# Refining an antibody Fv against the autoproteolytic subunit of DNA polymerase V

Target, the autoproteolytic subunit of translesion error-prone DNA polymerase V from Xanthomonadaceae: MNMRVACGFPSPAEDFQSGPMSLTDLVVRNPTATFYATAEGESMEGFDIHDGDTLVLDRSIDAQDGDICLVVWDGGLLVKQLYARQGTVRLLSGHPDHPPIELGDGEELHVWGVVTWSFRKHFKRKA

Starting Fv, heavy and light chains: VH: EVQLQQSGAELVKPGASVKLSCTASGFKSPLSHVHWVKQRPEQGLEWIGRIDTIFGDTRYDPKFQGKATITADTSSNSAYLQVSSLTSEDTAVYYCARRPQVLSALDYWGQGTSVTVSS VL: DIQMTQTTSSLSASLGDRVTISCRASQDIGDYLNWYQQKPDGTVKLLIYYASDLYSGVPSRFSGSGSGTDYSLTISNLEQEDVATYFCQQTYSQIFTFGGGTKLEIK

The predicted pose of the binder on its target:
Amino acid sequence: MNMRVACGFPSPAEDFQSGPMSLTDLVVRNPTATFYATAEGESMEGFDIHDGDTLVLDRSIDAQDGDICLVVWDGGLLVKQLYARQGTVRLLSGHPDHPPIELGDGEELHVWGVVTWSFRKHFKRKA
Amino acid sequence: EVQLQQSGAELVKPGASVKLSCTASGFKSPLSHVHWVKQRPEQGLEWIGRIDTIFGDTRYDPKFQGKATITADTSSNSAYLQVSSLTSEDTAVYYCARRPQVLSALDYWGQGTSVTVSS
Amino acid sequence: DIQMTQTTSSLSASLGDRVTISCRASQDIGDYLNWYQQKPDGTVKLLIYYASDLYSGVPSRFSGSGSGTDYSLTISNLEQEDVATYFCQQTYSQIFTFGGGTKLEIK
């Protein structure tokens, strides 16, 4: 079922009803290139990605300016937004307490994959 | 100094295969993404696909799936394009081009390799 | 696939002219558009990326503009060395596509 809900009073479900939707059909475009990760920390909250969120990564997508990426940097993995405009390359967090990382001449950046989706569990009680 | 050097012109028969090479020199870092582009005589540019030379992942335009195979050899800083089951439609100049992972464009192009398919 | 259309296949202009080459995408491509120059000898060079960003070493008489589905490359003060075929390319989708090209000649 695919329906739209505005903030405020919900509309009757039959007005927006469509066929069943598989989450795999929605988020998996290339199964052999699709991976999942759990977001850790708060640095990406400016992109509405929070600690514990499930991220969908697609290694078949070539990263470009504006993409949120899992990058290999300084021996670790970081989730950053790529800024690549007017000859300047930066890794952005979208959070004021986490300044951009500036890439200098000759510094290597390796994009492991592009983040296409994030999912957050809101229901906390056990079933 | 910085260049992508492609292998020489090929004259081949229908039904055969050809393997073209693209070798990088003068770059500060190894190749990362290498793309292949086809240009038939008096026609425009046609994207074939690309390889991530670090991780080995490939992606192709569906029109070339099964027709083209892109590989790489990091030890020689080279990428390759194999075109199989050649027909007259495969007569073209084939370019390799680099895409740095941080730029949305093909910033360095090889000189092109002419492939002629004739009976 | 995203279709890229350059409706003008050939263009003649005089030295010193300002010329504009158009490129239309079949859908919104979010400024993920590049311009390339192919010289008569086959040499291909990047001119513009992300619709309007000038690549390093490219003369400032080249500029890119547009948004959404409609994009343009402008060459101010046309020089003899600008005789070439110009291609747009979208990188919005995972299948990159080029426009058909616009051949520029000096009359």

The site is mostly loop, centred on target Arg59 to Asp65 and flanked by the segments around target Arg85 and Glu108. Numbering runs sequentially along each chain, without an antibody scheme. All structures and outcomes here are computed predictions about the interface, not measurements. Each trial is compared with the baseline, the best design so far.

## Trial 1

Isoleucine goes in place of heavy-chain Lys28, tryptophan in place of light-chain Tyr49, and proline in place of light-chain Thr91. Lys28 grazes target Asp105 and Gly106, Tyr49 hydrogen-bonds to the backbone of target Gln86 and Gly87, and Thr91 bonds to target Gln64 through both backbone and side chain.

The predicted binding call is a large loss, with no reliable placement on the target. Neither proline nor tryptophan keeps the original hydroxyl, which may matter, though the swaps cannot be separated.

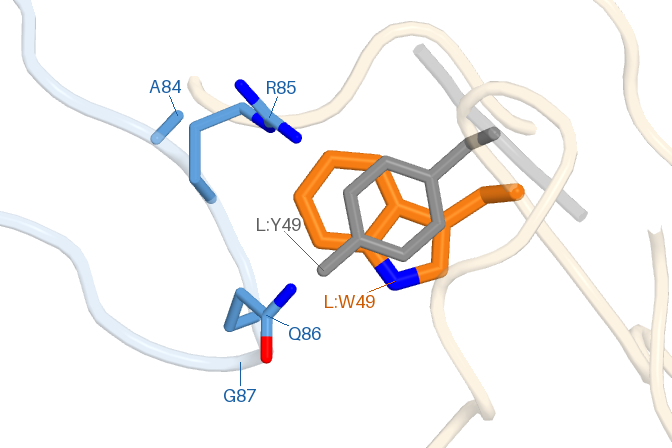
Tryptophan (orange) in place of light-chain Tyr49 (gray), with target Ala84 to Gly87 (blue). In every panel, a dashed line is a polar contact in that particular model; the description keeps to bonds found in a majority of the models.

## Trial 2

Alanine replaces heavy-chain Val102, which rests against target Val89 and Leu109. Arginine replaces heavy-chain Ser104, which touches target Gln64. Glutamate replaces light-chain Asp53, which pairs with target Arg85 and bonds to the target Gln86 backbone.

When these swaps are modeled, the complex is destabilized. Arg104 bonds to target Gln64 and the Asp62 backbone, but Ala102 no longer reaches Leu109 and Glu53 loses the salt bridge. Thinner hydrophobic contact and the broken charge pair probably outweigh the additions.

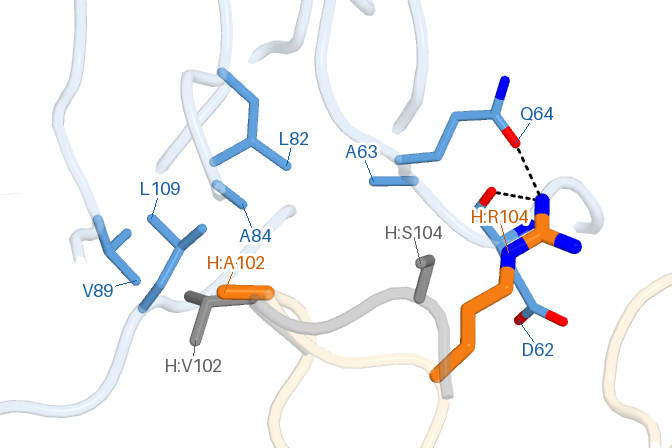
Alanine in place of heavy-chain Val102 and arginine in place of heavy-chain Ser104, with target Asp62, Gln64, Val89 and Leu109.

## Trial 3

Threonine goes in place of heavy-chain Ser29, which lies against target Glu108.

By the model's reckoning, the variant binds about as well as the baseline, which stays. Thr29 touches target Gly106 instead, apparently an even trade at the edge of the site.

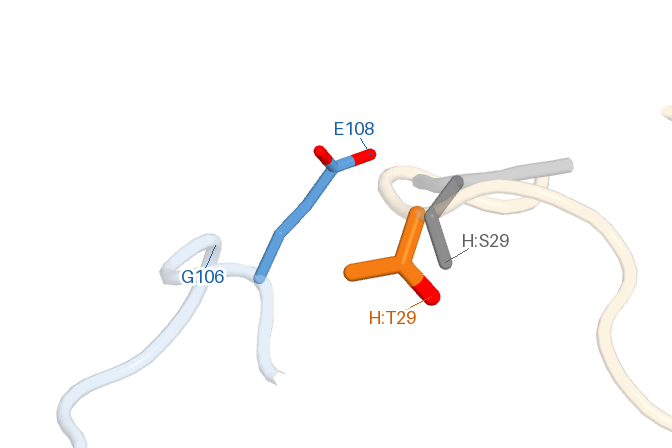
Threonine in place of heavy-chain Ser29, with target Gly106 and Glu108.

## Trial 4

Arginine goes in place of light-chain Gln94, which leans on target Ile61.

The swap is expected to leave binding essentially unchanged, and is not kept. Arg94 only brushes target Asn30 and Ser60, suggesting that the glutamine contributes little.

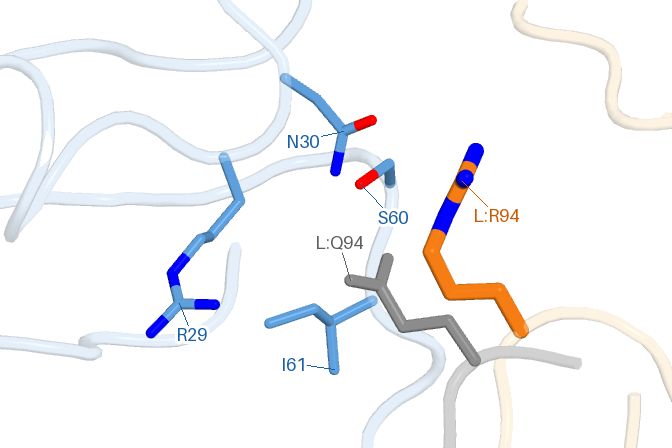
Arginine in place of light-chain Gln94, with target Arg29, Asn30, Ser60 and Ile61.

## Trial 5

Threonine replaces heavy-chain Ser29, beside target Glu108, and tyrosine replaces light-chain Gln94, beside target Ile61. Glycine replaces heavy-chain Arg99, which forms a salt bridge with target Asp62 and bonds to the target Ala63 backbone.

The computed call is a large loss, and the Fv finds no dependable position. Thr29 is harmless alone, so suspicion falls on the other swaps. Glycine could loosen the third heavy-chain loop.

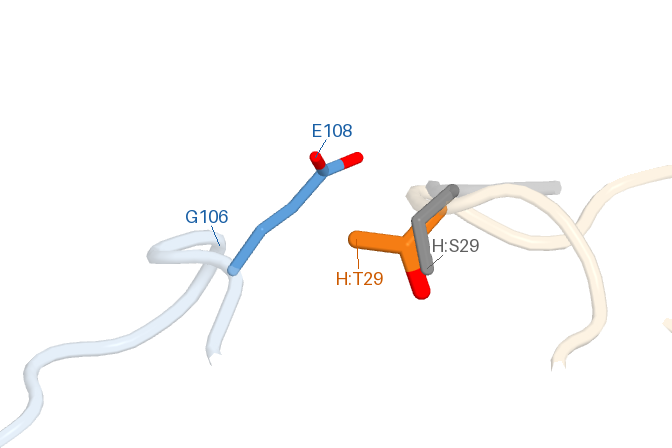
Threonine in place of heavy-chain Ser29, shown in the baseline's pose with target Gly106 and Glu108.

## Trial 6

Glycine again replaces heavy-chain Arg99, the partner of target Asp62. Glutamate replaces heavy-chain Asp107, which has no steady target contact, and lysine replaces light-chain Gln94, next to target Ile61.

In the model, the complex is severely destabilized and its geometry is uncertain. Gly99 is shared with trial 5, making it the leading suspect without isolating it.

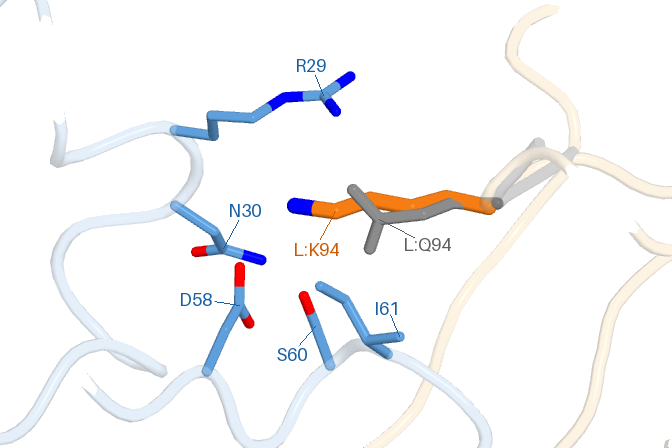
Lysine in place of light-chain Gln94, shown in the baseline's pose with target Arg29, Asp58, Ser60 and Ile61.

## Trial 7

Tyrosine replaces heavy-chain His35, which just reaches target Asp62. Isoleucine replaces heavy-chain Asp57, which forms a salt bridge with target Arg59. Tyrosine also replaces light-chain Gln94, beside target Ile61.

The model reckons this variant a stronger binder, and it becomes the baseline. Tyr35 hydrogen-bonds to target Asp62, Ile57 nestles against target Ala33, Arg59 and Ser60, and Tyr94 spans target Arg29 and Ile61. The backbone of heavy-chain Thr58 also bonds to target Asn30. Broader coverage and new hydrogen bonds seem to repay the lost salt bridge, with credit belonging to the set.

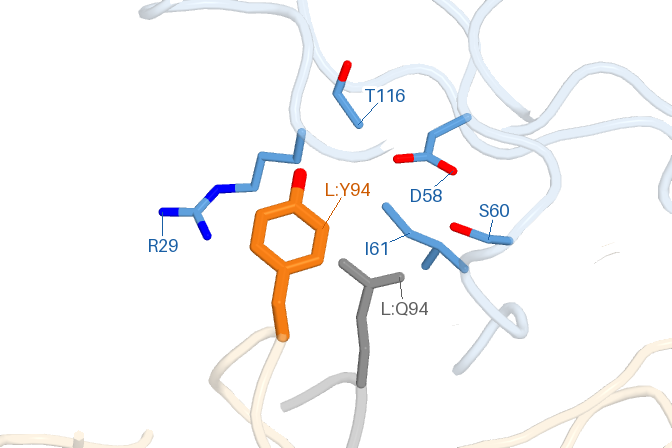
Tyrosine in place of light-chain Gln94, with target Arg29, Asp58, Ser60 and Ile61.

## Trial 8

Asparagine replaces heavy-chain Phe55, now only skimming target Arg59. Tyrosine replaces heavy-chain Arg99, which engages target Asp62 and Ala63.

The pair is expected to strengthen the complex, and both swaps are carried forward. Asn55 stays marginal, while Tyr99 lies against target Asp62 and bonds to Gln64. Heavy-chain His33 gains a bond to target Asp62, although light-chain Tyr49 loses its backbone bonds. The Arg99 salt bridge appears dispensable, perhaps because that aspartate has other partners.

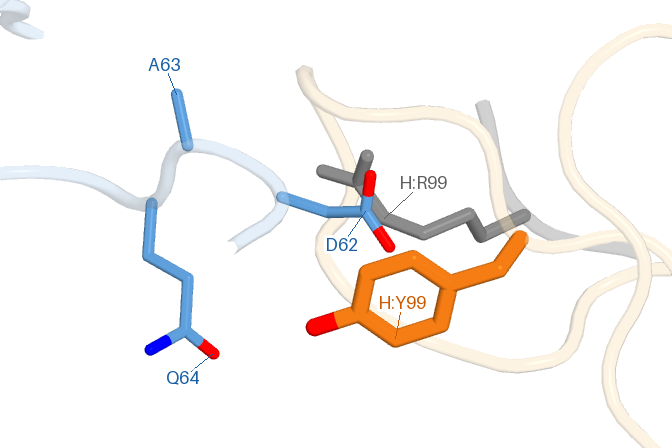
Tyrosine in place of heavy-chain Arg99, with target Asp62, Ala63 and Gln64.

## Trial 9

Serine goes in place of light-chain Tyr50, which contacts target Asp65 and Arg85 and hydrogen-bonds with each.

The predicted call is no real change, so Tyr50 stays. Ser50 still engages target Arg85, and heavy-chain Ser104 picks up a bond to the target Asp65 backbone, possibly compensating for the missing ring.

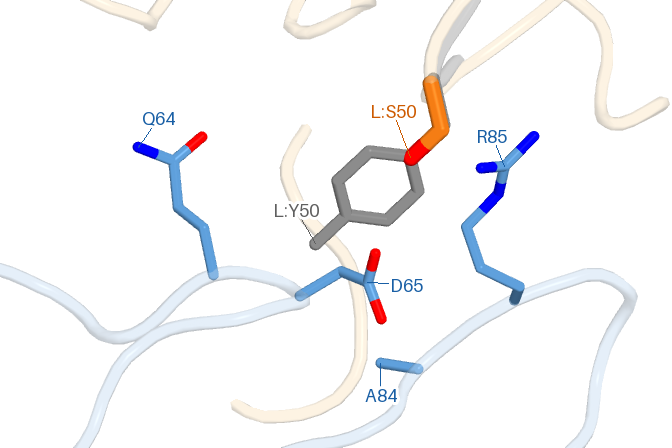
Serine in place of light-chain Tyr50, with target Gln64, Asp65, Ala84 and Arg85.

## Trial 10

Asparagine replaces heavy-chain Ile57, which covers target Ala33, Arg59 and Ser60. Isoleucine replaces light-chain Tyr50, between target Asp65 and Arg85.

When modeled, the complex is greatly destabilized, leaving no trustworthy arrangement to inspect. Asn57 may forfeit hydrophobic contact. Since serine is tolerated at light-chain 50, any harm there would more likely come from isoleucine's branching or missing hydroxyl than from losing the ring.

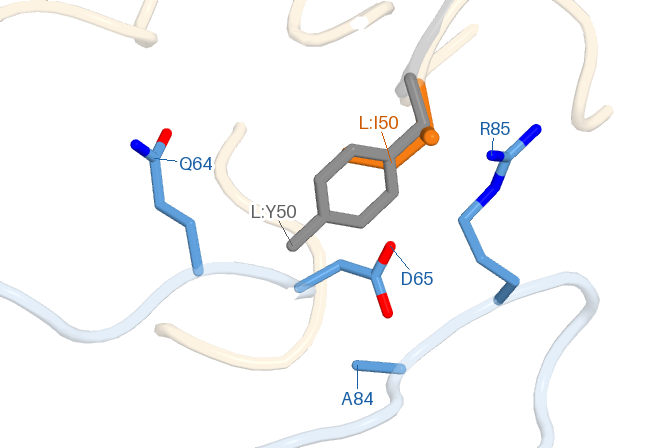
Isoleucine in place of light-chain Tyr50, shown in the baseline's pose with target Gln64, Asp65, Ala84 and Arg85.

## Trial 11

Arginine replaces heavy-chain Ser29, now hydrogen-bonded to target Glu108. Serine replaces light-chain Thr91, which bonds to target Gln64.

By the model's reckoning, this is a far weaker binder, and it cannot be docked with confidence. Arginine may be too bulky despite its complementary charge, or threonine's methyl may help orient the bonds to target Gln64.

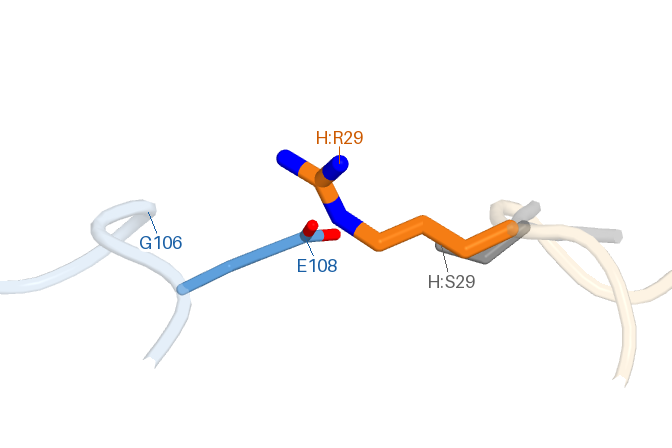
Arginine in place of heavy-chain Ser29, shown in the baseline's pose with target Gly106 and Glu108.

## Trial 12

Leucine goes in place of heavy-chain Arg59, which lies along target Ser60 and bonds to its backbone.

The swap is expected to weaken the complex, and is dropped. Leu59 makes only glancing contact with target Asn30 and Ser60. Its side chain cannot donate a hydrogen bond, the likely cost.

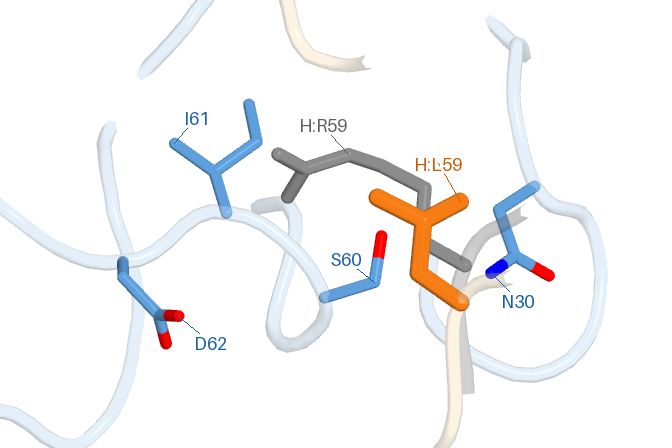
Leucine in place of heavy-chain Arg59, with target Asn30, Ser60, Ile61 and Asp62.

## Trial 13

Asparagine goes in place of heavy-chain Tyr99, which touches target Asp62 and bonds to target Gln64.

The predicted binding call is a gain, and Asn99 joins the baseline. It hardly reaches target Asp62. Light-chain Tyr49 recovers its bond to the target Gly87 backbone, but light-chain Tyr50 loses its hydrogen bonds. The contacts do not explain the gain; a compact side chain may simply suit the loop.

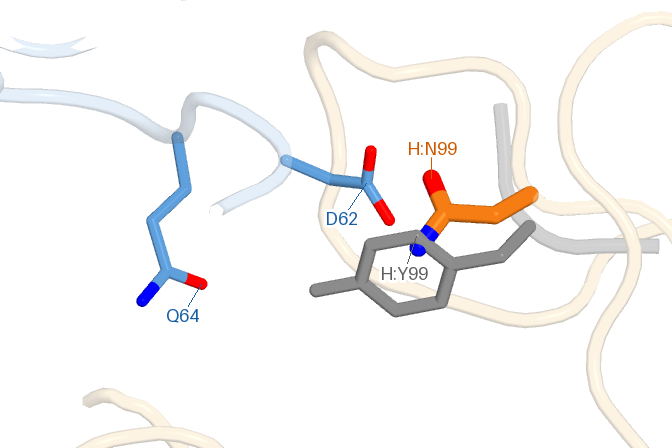
Asparagine in place of heavy-chain Tyr99, with target Asp62 and Gln64.

## Trial 14

In the heavy chain, leucine replaces Ser29, serine replaces Arg59 and aspartate replaces Ser104. The old residues hydrogen-bond to target Glu108, Ser60 and Gln64, respectively.

The modeled complex is sharply destabilized, with no credible binding position. Each swap endangers a hydrogen bond, and Asp104 may also be repelled by target Asp62 and Asp65.

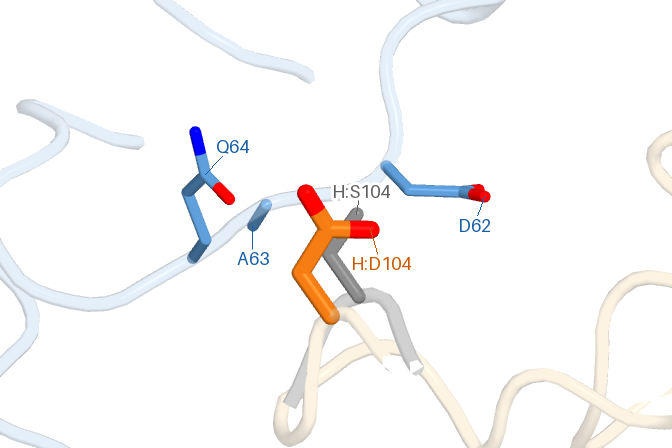
Aspartate in place of heavy-chain Ser104, with target Asp62, Ala63 and Gln64.

## Trial 15

Lysine replaces light-chain Tyr32, which rests on target Gln64 and bonds to the target Asp65 backbone. Arginine replaces light-chain Tyr94, which contacts target Arg29 and Ile61 and now bonds to target Asp58 and Ser60.

The model rates this variant a much weaker binder. Lys32 keeps the backbone bond but leaves target Gln64. Arg94 pairs with target Asp58, yet sits near the like charge of target Arg29. Heavy-chain Ser29 and Ser104 also lose hydrogen bonds. Arginine matched glutamine in trial 4, so giving up the tyrosines may matter more than repulsion.

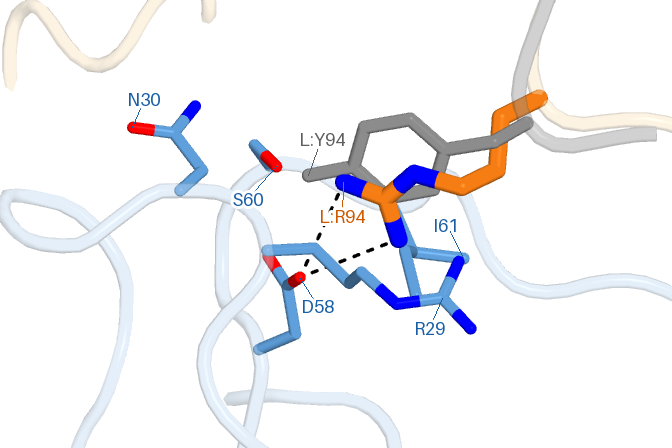
Arginine in place of light-chain Tyr94, with target Arg29, Asp58, Ser60 and Ile61.

## Trial 16

Threonine goes in place of heavy-chain Ser29, which in this baseline bonds to target Glu108.

Binding is expected to stay about the same, and serine remains. Thr29 preserves the bond, so either small hydroxyl residue seems to serve.

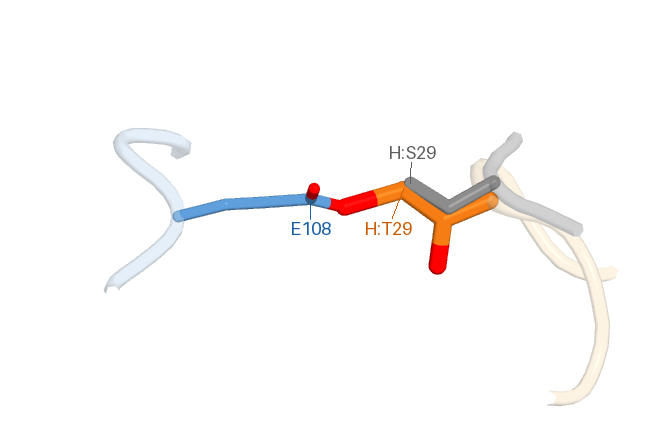
Threonine in place of heavy-chain Ser29, with target Glu108.

## Trial 17

Phenylalanine goes in place of heavy-chain Arg59, the donor to the target Ser60 backbone.

The computed call is a loss, so arginine stays. Phe59 settles against target Arg29 and Asn30, while light-chain Tyr94 loses its bonds to target Asp58 and Ser60. As with leucine, a nonpolar side chain seems a poor substitute for the hydrogen bond.

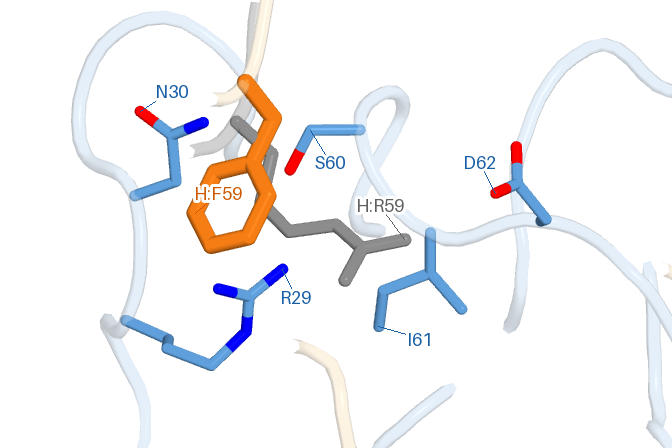
Phenylalanine in place of heavy-chain Arg59, with target Arg29, Asn30, Ser60 and Asp62.

## What this target wants

The best design comes from trial 13 and is predicted to bind far better than the start, with a confidently modeled interface. It carries heavy-chain Tyr35, Asn55, Ile57 and Asn99, and light-chain Tyr94.

Final sequence: VH: EVQLQQSGAELVKPGASVKLSCTASGFKSPLSHVYWVKQRPEQGLEWIGRIDTINGITRYDPKFQGKATITADTSSNSAYLQVSSLTSEDTAVYYCARNPQVLSALDYWGQGTSVTVSS VL: DIQMTQTTSSLSASLGDRVTISCRASQDIGDYLNWYQQKPDGTVKLLIYYASDLYSGVPSRFSGSGSGTDYSLTISNLEQEDVATYFCQQTYSYIFTFGGGTKLEIK

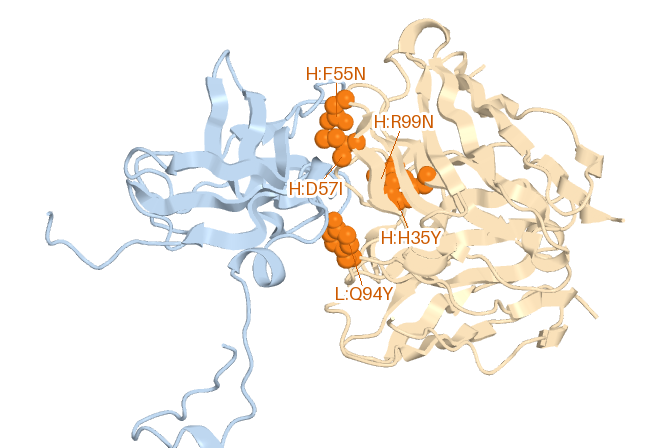
The final complex, with the target pale blue, the binder pale orange and side chains that differ from the start as orange spheres.

The predictions favor surrounding the target's Ser60 to Asp65 loop with hydrogen-bonding side chains. Heavy-chain Tyr35 and Arg50 hold target Asp62, and heavy-chain Arg59 donates to the target Ser60 backbone. Small hydroxyl residues at heavy-chain 104 and light-chain 91 meet target Gln64, alongside the ring of light-chain Tyr32. Light-chain Tyr94 offers a ring to target Arg29 and Ile61 and a hydroxyl to target Asp58 and Ser60.

Around that core, the favored design has branched hydrophobic residues at heavy-chain 57 and 102, the latter against target Leu82 and Leu109. Light-chain Asp53 pairs with target Arg85, and light-chain Tyr49 bonds to the adjoining target backbone. Heavy-chain 99 does best with asparagine despite little direct contact. Heavy-chain 29 accepts serine or threonine, and light-chain 50 tyrosine or serine.

The clearest thing to avoid is a nonpolar residue at heavy-chain 59. With less certainty, because they appear only in combinations, the predictions also disfavor glycine at heavy-chain 99, bulk at heavy-chain 29, charge at heavy-chain 104, and replacing light-chain Thr91 or trading light-chain Tyr32 and Tyr94 for basic residues.